# Side-chain replacements in a nanobody designed against ribonuclease H

The target was ribonuclease H from Clostridia.

Target sequence: MKVNIYLETDKQCQACIQRKYGYVIEIMHHGQIVTREGFGCVVSTYHQCNLQALAEALARFHSSCEICIHTKDTFVASRVLRISDLAAGGFKDTKGNEIKNADEWRKVYQPIDRLKLEVSSSAGTHSYSQWLQEEMIKHGDS

Starting nanobody, numbered sequentially rather than by an antibody scheme: DVQLVESGGGLVQPGGSLRLSCAASESISSIILLAWYRQGPGEQRELVAVIFSSGFIKYADSVKGRFTISRDNAKNMVYLLMSNLRPEDTAVYYCNRGSGSPWGQGTQVTVSS

The two are predicted to dock like this:
């Protein structure tokens, strides 16, 4: 079964600030497109926000499948393809120090390893980008 | 809940055209996606076309270049303009949304060879 995960944030600046995020999980089930969505708020960098959204989406998975991750965040899109290599290295660099965002990457890795998910990615604006942006406005501080 | 009701089906000769309509009971402007599906005799239901709230559109390969999906948010309508119809397009056509909502009764399209 192939599943698509689409990520979006309200802000793309690099600073550590309050950010909103959202995701869409899209599957084909008995010939029908089915979606599940989630939203949240975090004080983080841009990359950490996208990883938070991804981790929350993956936490809803309960079985093995092929996933494709869609995000404007090219860093996340690229690095997630090598997540098993990062895990094999203990999420550490060549000097033995933890890589940037190691805790966030561990949270993303846990369901991928547990469920043996096959991972691909696509960088850029996606079919749900505008909808997620509009819905994040509706999910303000309330 | 948004109720979706299909109409516009009928009998048409190969090469003909039909426009299907999907009337929504509530506003469709905030619905994440709306799509047309079809189920032919003895076949599984298949996706035909999808229109996202953003305006992105995707088509099944079998209908690309012949079918056009559109939406009119002011009228709460989704349309499927079918052109150059073939006997293989004979099916019950359904409109649905991305939440896995129950199927309506659909509208029958028959392309007589």

All structures and binding changes described here were predicted by computation, and none was measured.

## 1. N96L

N96L on the binder lowered predicted binding relative to the starting design, which remained the template (the best design so far). In CDR3, both asparagine and leucine only grazed target Q32, but the backbone of nearby binder G98 lost a hydrogen bond to target T35. The cost may therefore have been indirect, arising from a disturbed loop.

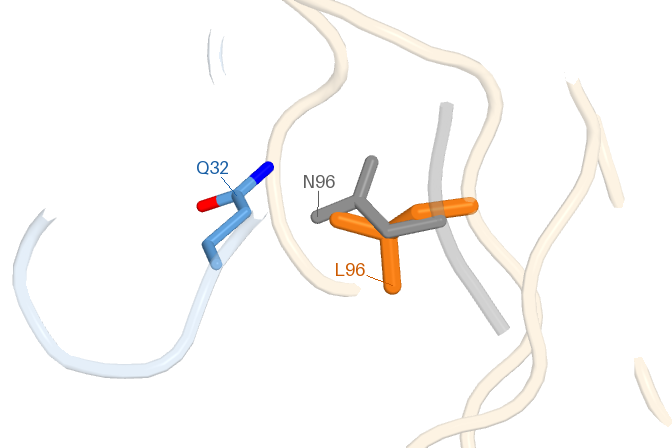
N96L beside target Q32, with the old side chain in gray, the new one in orange and the target in blue. These views use one predicted model apiece and draw its polar contacts as dashes; the description keeps to bonds found in a majority of the models.

## 2. S54T

The S54T variant was predicted to bind worse than the template. The CDR2 serine had hydrogen-bonded to the backbone of target S127 and rested against target Q130. Threonine kept only the Q130 contact, and binder I32 also lost its packing against target E37. Since both side chains carry a hydroxyl, the added methyl group probably made it harder to position.

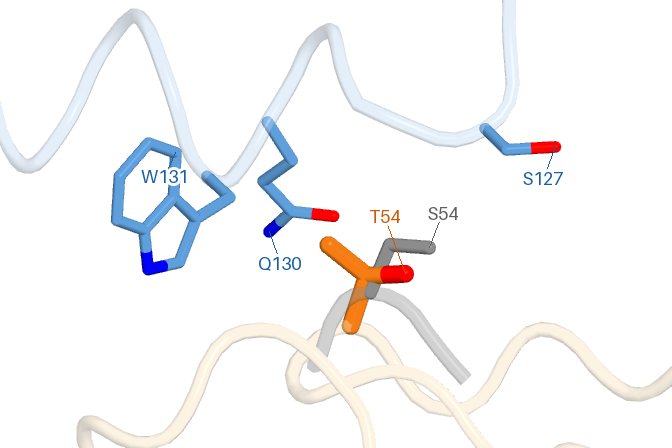
S54T with target S127, Q130 and W131.

## 3. I32P

As a result of I32P, much of the predicted affinity was lost. In the template, this CDR1 isoleucine lay against target V24, E37, Y128 and W131, bridging strand and helix. The variant could not be placed reliably on the target. Proline is shorter and constrains the backbone, and either property could have undone that packing.

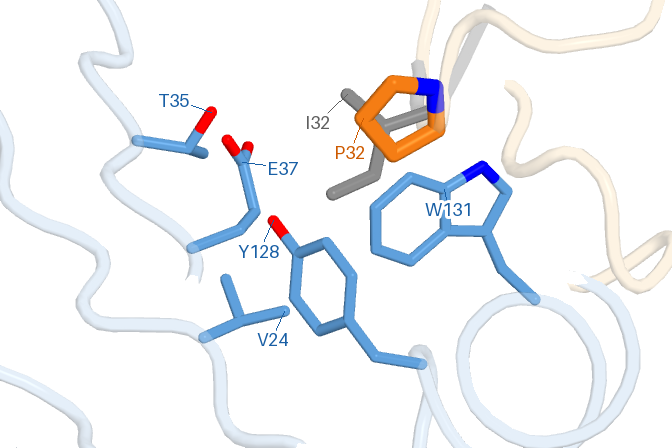
I32P with target V24, T35, E37, Y128 and W131.

## 4. I32F

For the I32F variant, computed affinity fell far below that of the template. No dependable binding geometry emerged to show what became of the isoleucine's contacts. Phenylalanine is also hydrophobic, so the result suggested that shape mattered at this site, where a broad, rigid ring was a poor substitute for a branched chain.

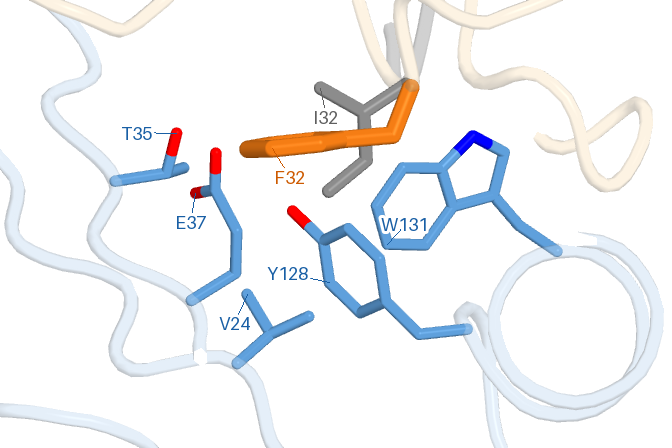
I32F with target V24, T35, E37, Y128 and W131.

## 5. S30F

S30F greatly weakened modelled binding and left the binder's placement uncertain. The CDR1 serine had formed a hydrogen bond to target W131 through its backbone. Phenylalanine offers the same backbone groups, so that contact alone did not explain the loss, although the large ring may have altered how the loop lay.

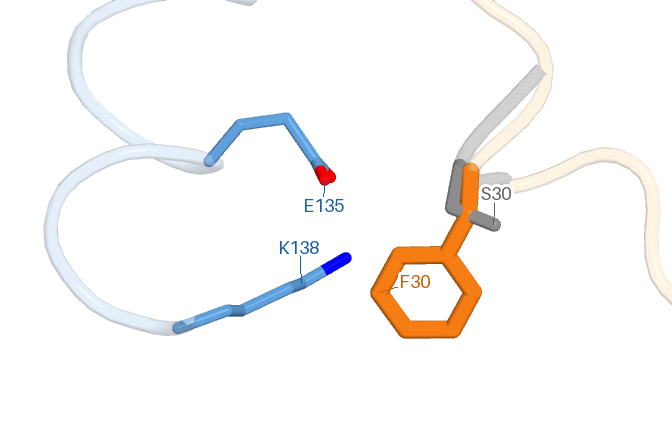
S30F, laid onto the template's pose, with target E135 and K138.

## 6. G98L

With G98L on the binder, predicted binding dropped sharply, and no trustworthy complex was obtained. The CDR3 glycine had used its backbone to hydrogen-bond with target T35, including a main-chain pairing of the kind found between strands. A bulky, wholly nonpolar side chain may have been ill suited to this polar edge.

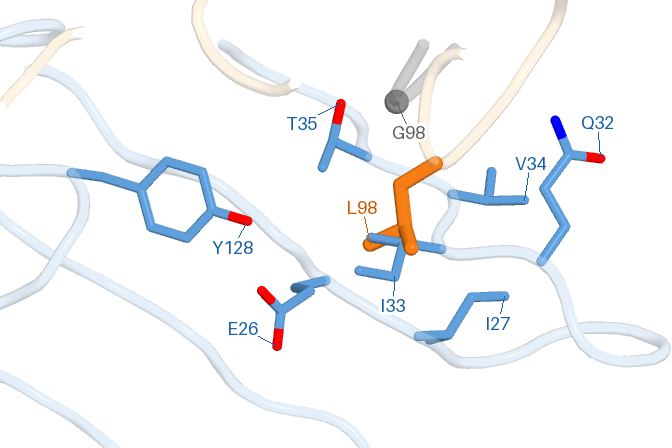
G98L, laid onto the template's pose, with target residues including Q32, I33, V34 and T35.

## 7. G98N

The G98N variant was predicted to bind better and became the new template. Asparagine preserved the main-chain pairing with target T35, while its side chain hydrogen-bonded to that residue and packed against it. Binder I32 lost contact with target V24, apparently a tolerable cost. Asparagine and leucine are broadly similar in shape, so their opposite outcomes pointed to the polar amide as the useful feature beside a threonine.

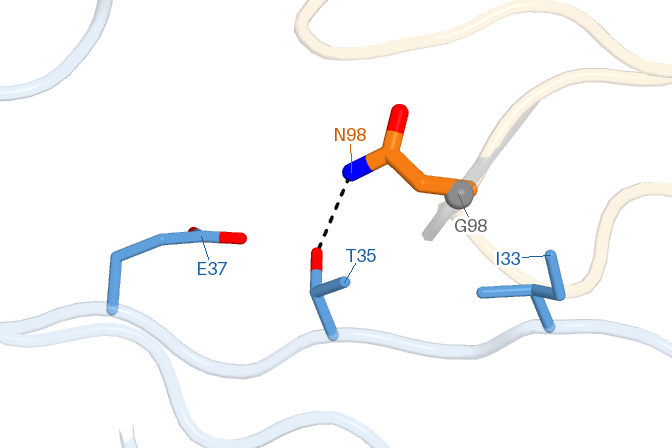
G98N with target I33, T35 and E37.

## 8. F52V

As a result of F52V, predicted affinity was gained, and the replacement joined G98N in the template. The CDR2 phenylalanine had lain against target S127 and Y128, whereas valine met Y128 and W131. Binder S53 gained a hydrogen bond to target W131, binder S54 packed against the same ring, and binder N96 formed a hydrogen bond to target Q32.

In exchange, binder S30 lost its bond to target W131, and binder L33 and Y37 lost packing against target Y128 and G31, respectively. The smaller side chain plausibly let CDR2 settle against the target helix.

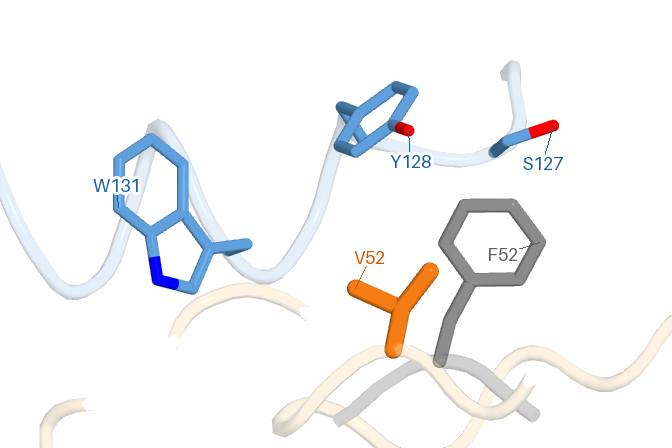
F52V with target S127, Y128 and W131.

## 9. I32N

For the I32N variant, expected affinity fell steeply relative to the template, and the complex could not be modelled with confidence. Isoleucine had offered a nonpolar surface to the rings of target Y128 and W131. An amide buried there would probably have given up water without finding adequate hydrogen-bond partners.

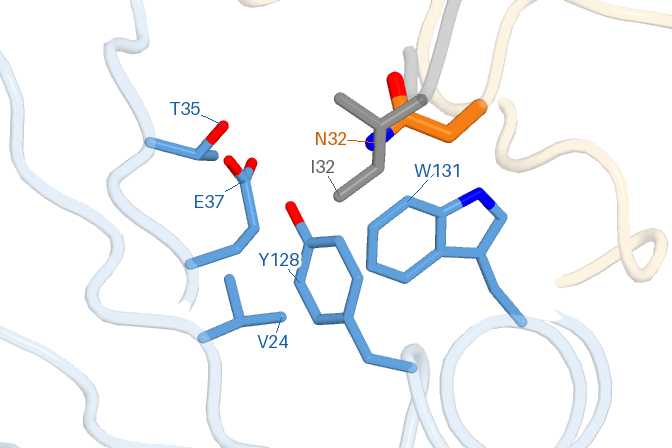
I32N with target V24, T35, E37, Y128 and W131.

## 10. I32P

I32P, now made on the template carrying F52V and G98N, greatly weakened predicted binding. This time the contacts could be read: proline kept target W131 but lost V24, E37 and Y128. Binder N96 also let go of target Q32, and a new hydrogen bond from binder N98 to target E37 did not compensate. Proline seemed unable to span the surface that isoleucine covered.

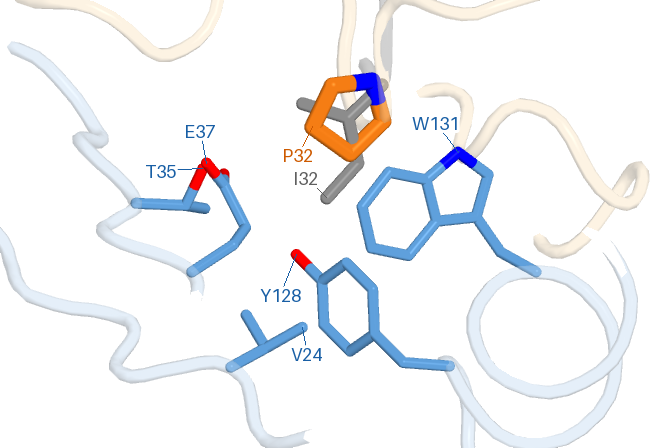
I32P with target V24, T35, E37, Y128 and W131.

## 11. L33F

L33F on the binder sent computed binding far down. The CDR1 leucine had rested against target I33, while the variant had no reliable placement. As at the neighbouring position, an aromatic ring may have fitted poorly where an aliphatic chain had served.

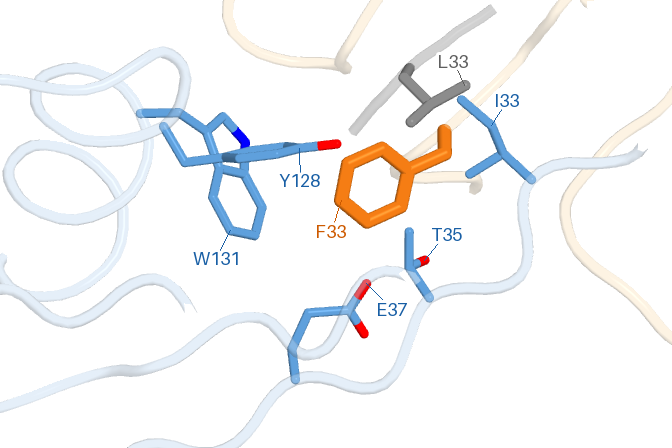
L33F with target I33, T35, E37, Y128 and W131.

## 12. S29T and G100D

The variant combining S29T and G100D was predicted to bind worse than the template. Binder position 29 made no lasting target contact with either side chain. In CDR3, G100 had only brushed target Q32 and V34, whereas aspartate packed against V34 and formed a salt bridge with target R36.

The binder also shifted, its L47 engaging target G31 and its V50 meeting target I33. Binder Y37 lost its packing against target Q32 and its bond to the target I33 backbone, and binder S53 lost its bond to target W131. These losses may have outweighed the salt bridge, though neither replacement was tested alone.

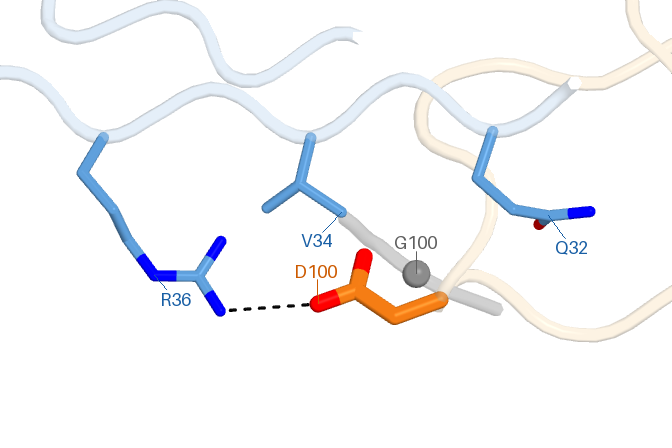
G100D with target Q32, V34 and R36.

## 13. I32P and S54N

With I32P and S54N together, a large part of the predicted affinity was lost. Binder I32 had covered the patch around target Y128, and binder S54 had touched target Q130 and W131; the variant's contacts could not be established. Proline alone had already been very costly, so the result said little about asparagine.

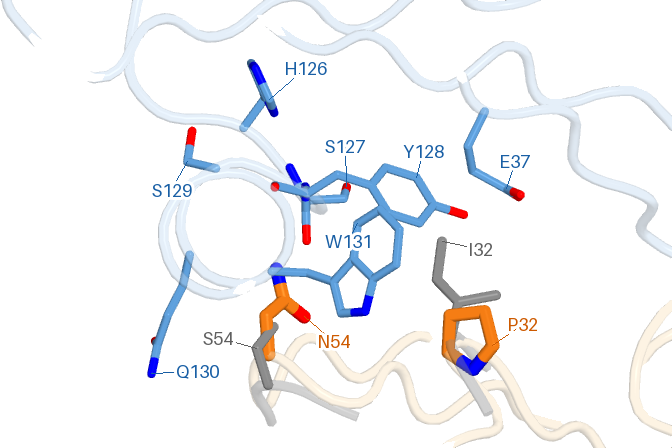
I32P and S54N, laid onto the template's pose, with target residues including E37, Y128, Q130 and W131.

## 14. S54E

For the S54E variant, modelled affinity fell markedly below the template's. Serine had packed against target Q130 and W131, but glutamate found no steady partner. Binder S53 and N96 lost their hydrogen bonds to target W131 and Q32, respectively, although binder V50 gained packing against target I33 and binder N98 a bond to target E37. Together with S54T, this large loss suggested that the position suited a small side chain.

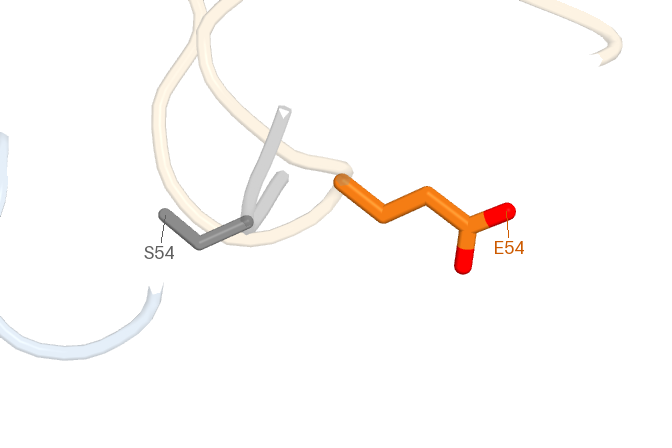
S54E, with the template binder laid onto the variant's pose and no target residue drawn.

## 15. S53G and S101R

S53G and S101R together strengthened predicted binding, and both entered the template. Glycine gave up the serine's hydrogen bond to target W131, while binder S54 exchanged its packing against target Q130 and W131 for a hydrogen bond to Q130. In CDR3, where S101 had only skimmed target Q32, the backbones of binder R101 and G100 both bonded to it.

Arginine formed no salt bridge, so the gain may have reflected better seating of the loops more than added charge. It could not be assigned to either replacement alone.

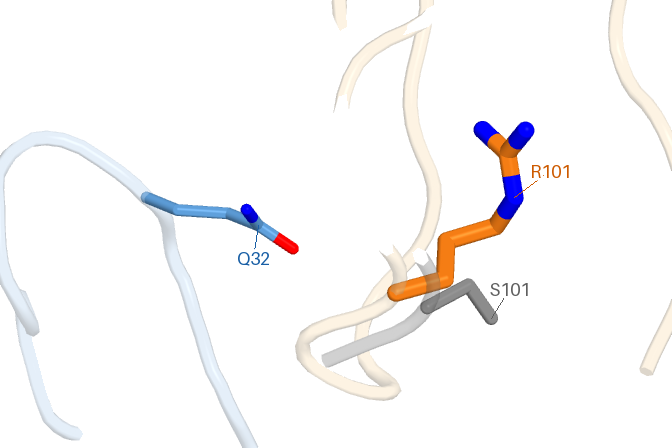
S101R with target Q32.

## 16. I32L and G55I

I32L and G55I on the binder brought predicted binding far below that of the template, with no credible bound arrangement. Leucine branches differently from isoleucine and may have fitted less well against target V24, E37, Y128 and W131. Alternatively, CDR2 may have needed the flexibility of G55, which had only lightly touched target Q130. The two effects could not be separated.

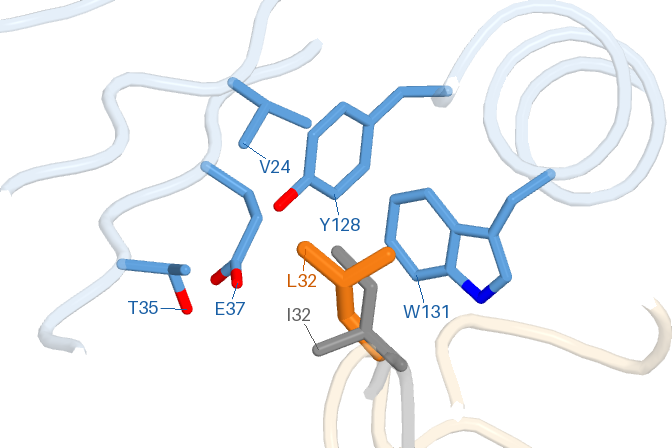
I32L with target V24, T35, E37, Y128 and W131.

## 17. L33E and G55F

The variant carrying L33E and G55F was predicted to bind far worse, and its position on the target was unresolved. Binder L33 had lain against target I33 and Y128, largely nonpolar surroundings that would be expected to disfavor a carboxylate. Phenylalanine meanwhile added bulk where binder G55 had just reached target Q130. Either replacement, or both, could have been responsible.

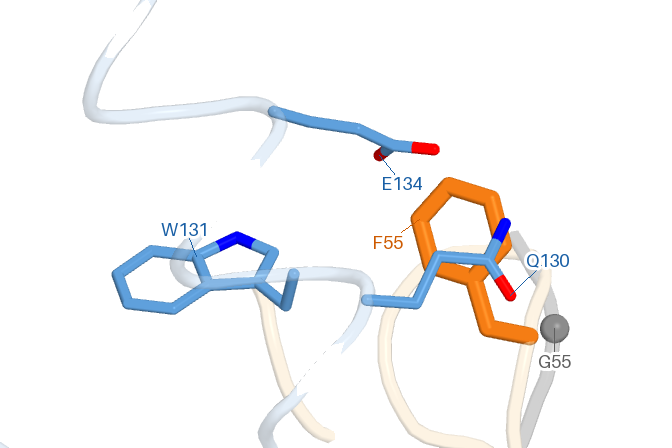
G55F, laid onto the template's pose, with target Q130, W131 and E134.

## The final design and the target's preferences

The best design was variant 15, which carried F52V, S53G, G98N and S101R. It was predicted to bind far better than the starting nanobody, and its interface was modelled with confidence.

Final sequence: DVQLVESGGGLVQPGGSLRLSCAASESISSIILLAWYRQGPGEQRELVAVIVGSGFIKYADSVKGRFTISRDNAKNMVYLLMSNLRPEDTAVYYCNRNSGRPWGQGTQVTVSS

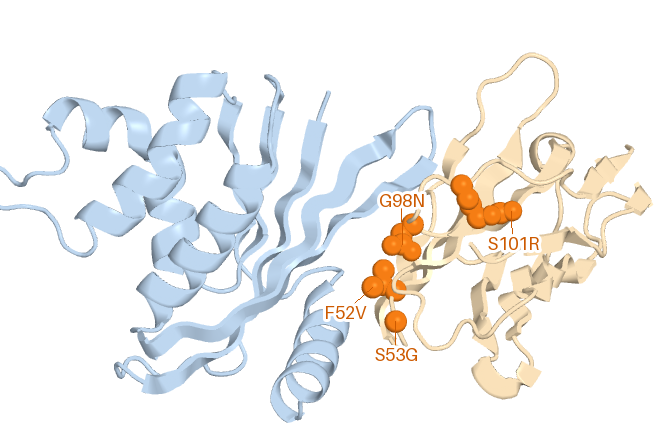
The final complex, with the target in pale blue, the binder in pale orange and the side chains that differ from the start as orange spheres.

The predictions favored a binder that combined hydrogen bonds along the target's Q32–T35 strand with closely fitted packing at its Y128–W131 helix. At the strand, they favored asparagine at binder position 98, pairing with target T35. Target Q32 was held by binder N96 and the backbones of G100 and R101. Framework residues Y37, L47 and W103, never varied, supported this region at target Q32 and I33.

At the helix, the predictions favored aliphatic side chains on the binder: isoleucine at 32, leucine at 33 and a compact valine at 52. A small, polar serine at 54 suited target Q130, and glycine was retained at 53 and 55, though these positions were tested only in paired replacements.

They disfavored proline, aromatic or amide side chains at binder position 32, phenylalanine at 30 or 33, leucine at 96 or 98, and threonine or glutamate at 54. Even a new salt bridge brought no predicted net benefit when established contacts at the strand and helix were lost with it.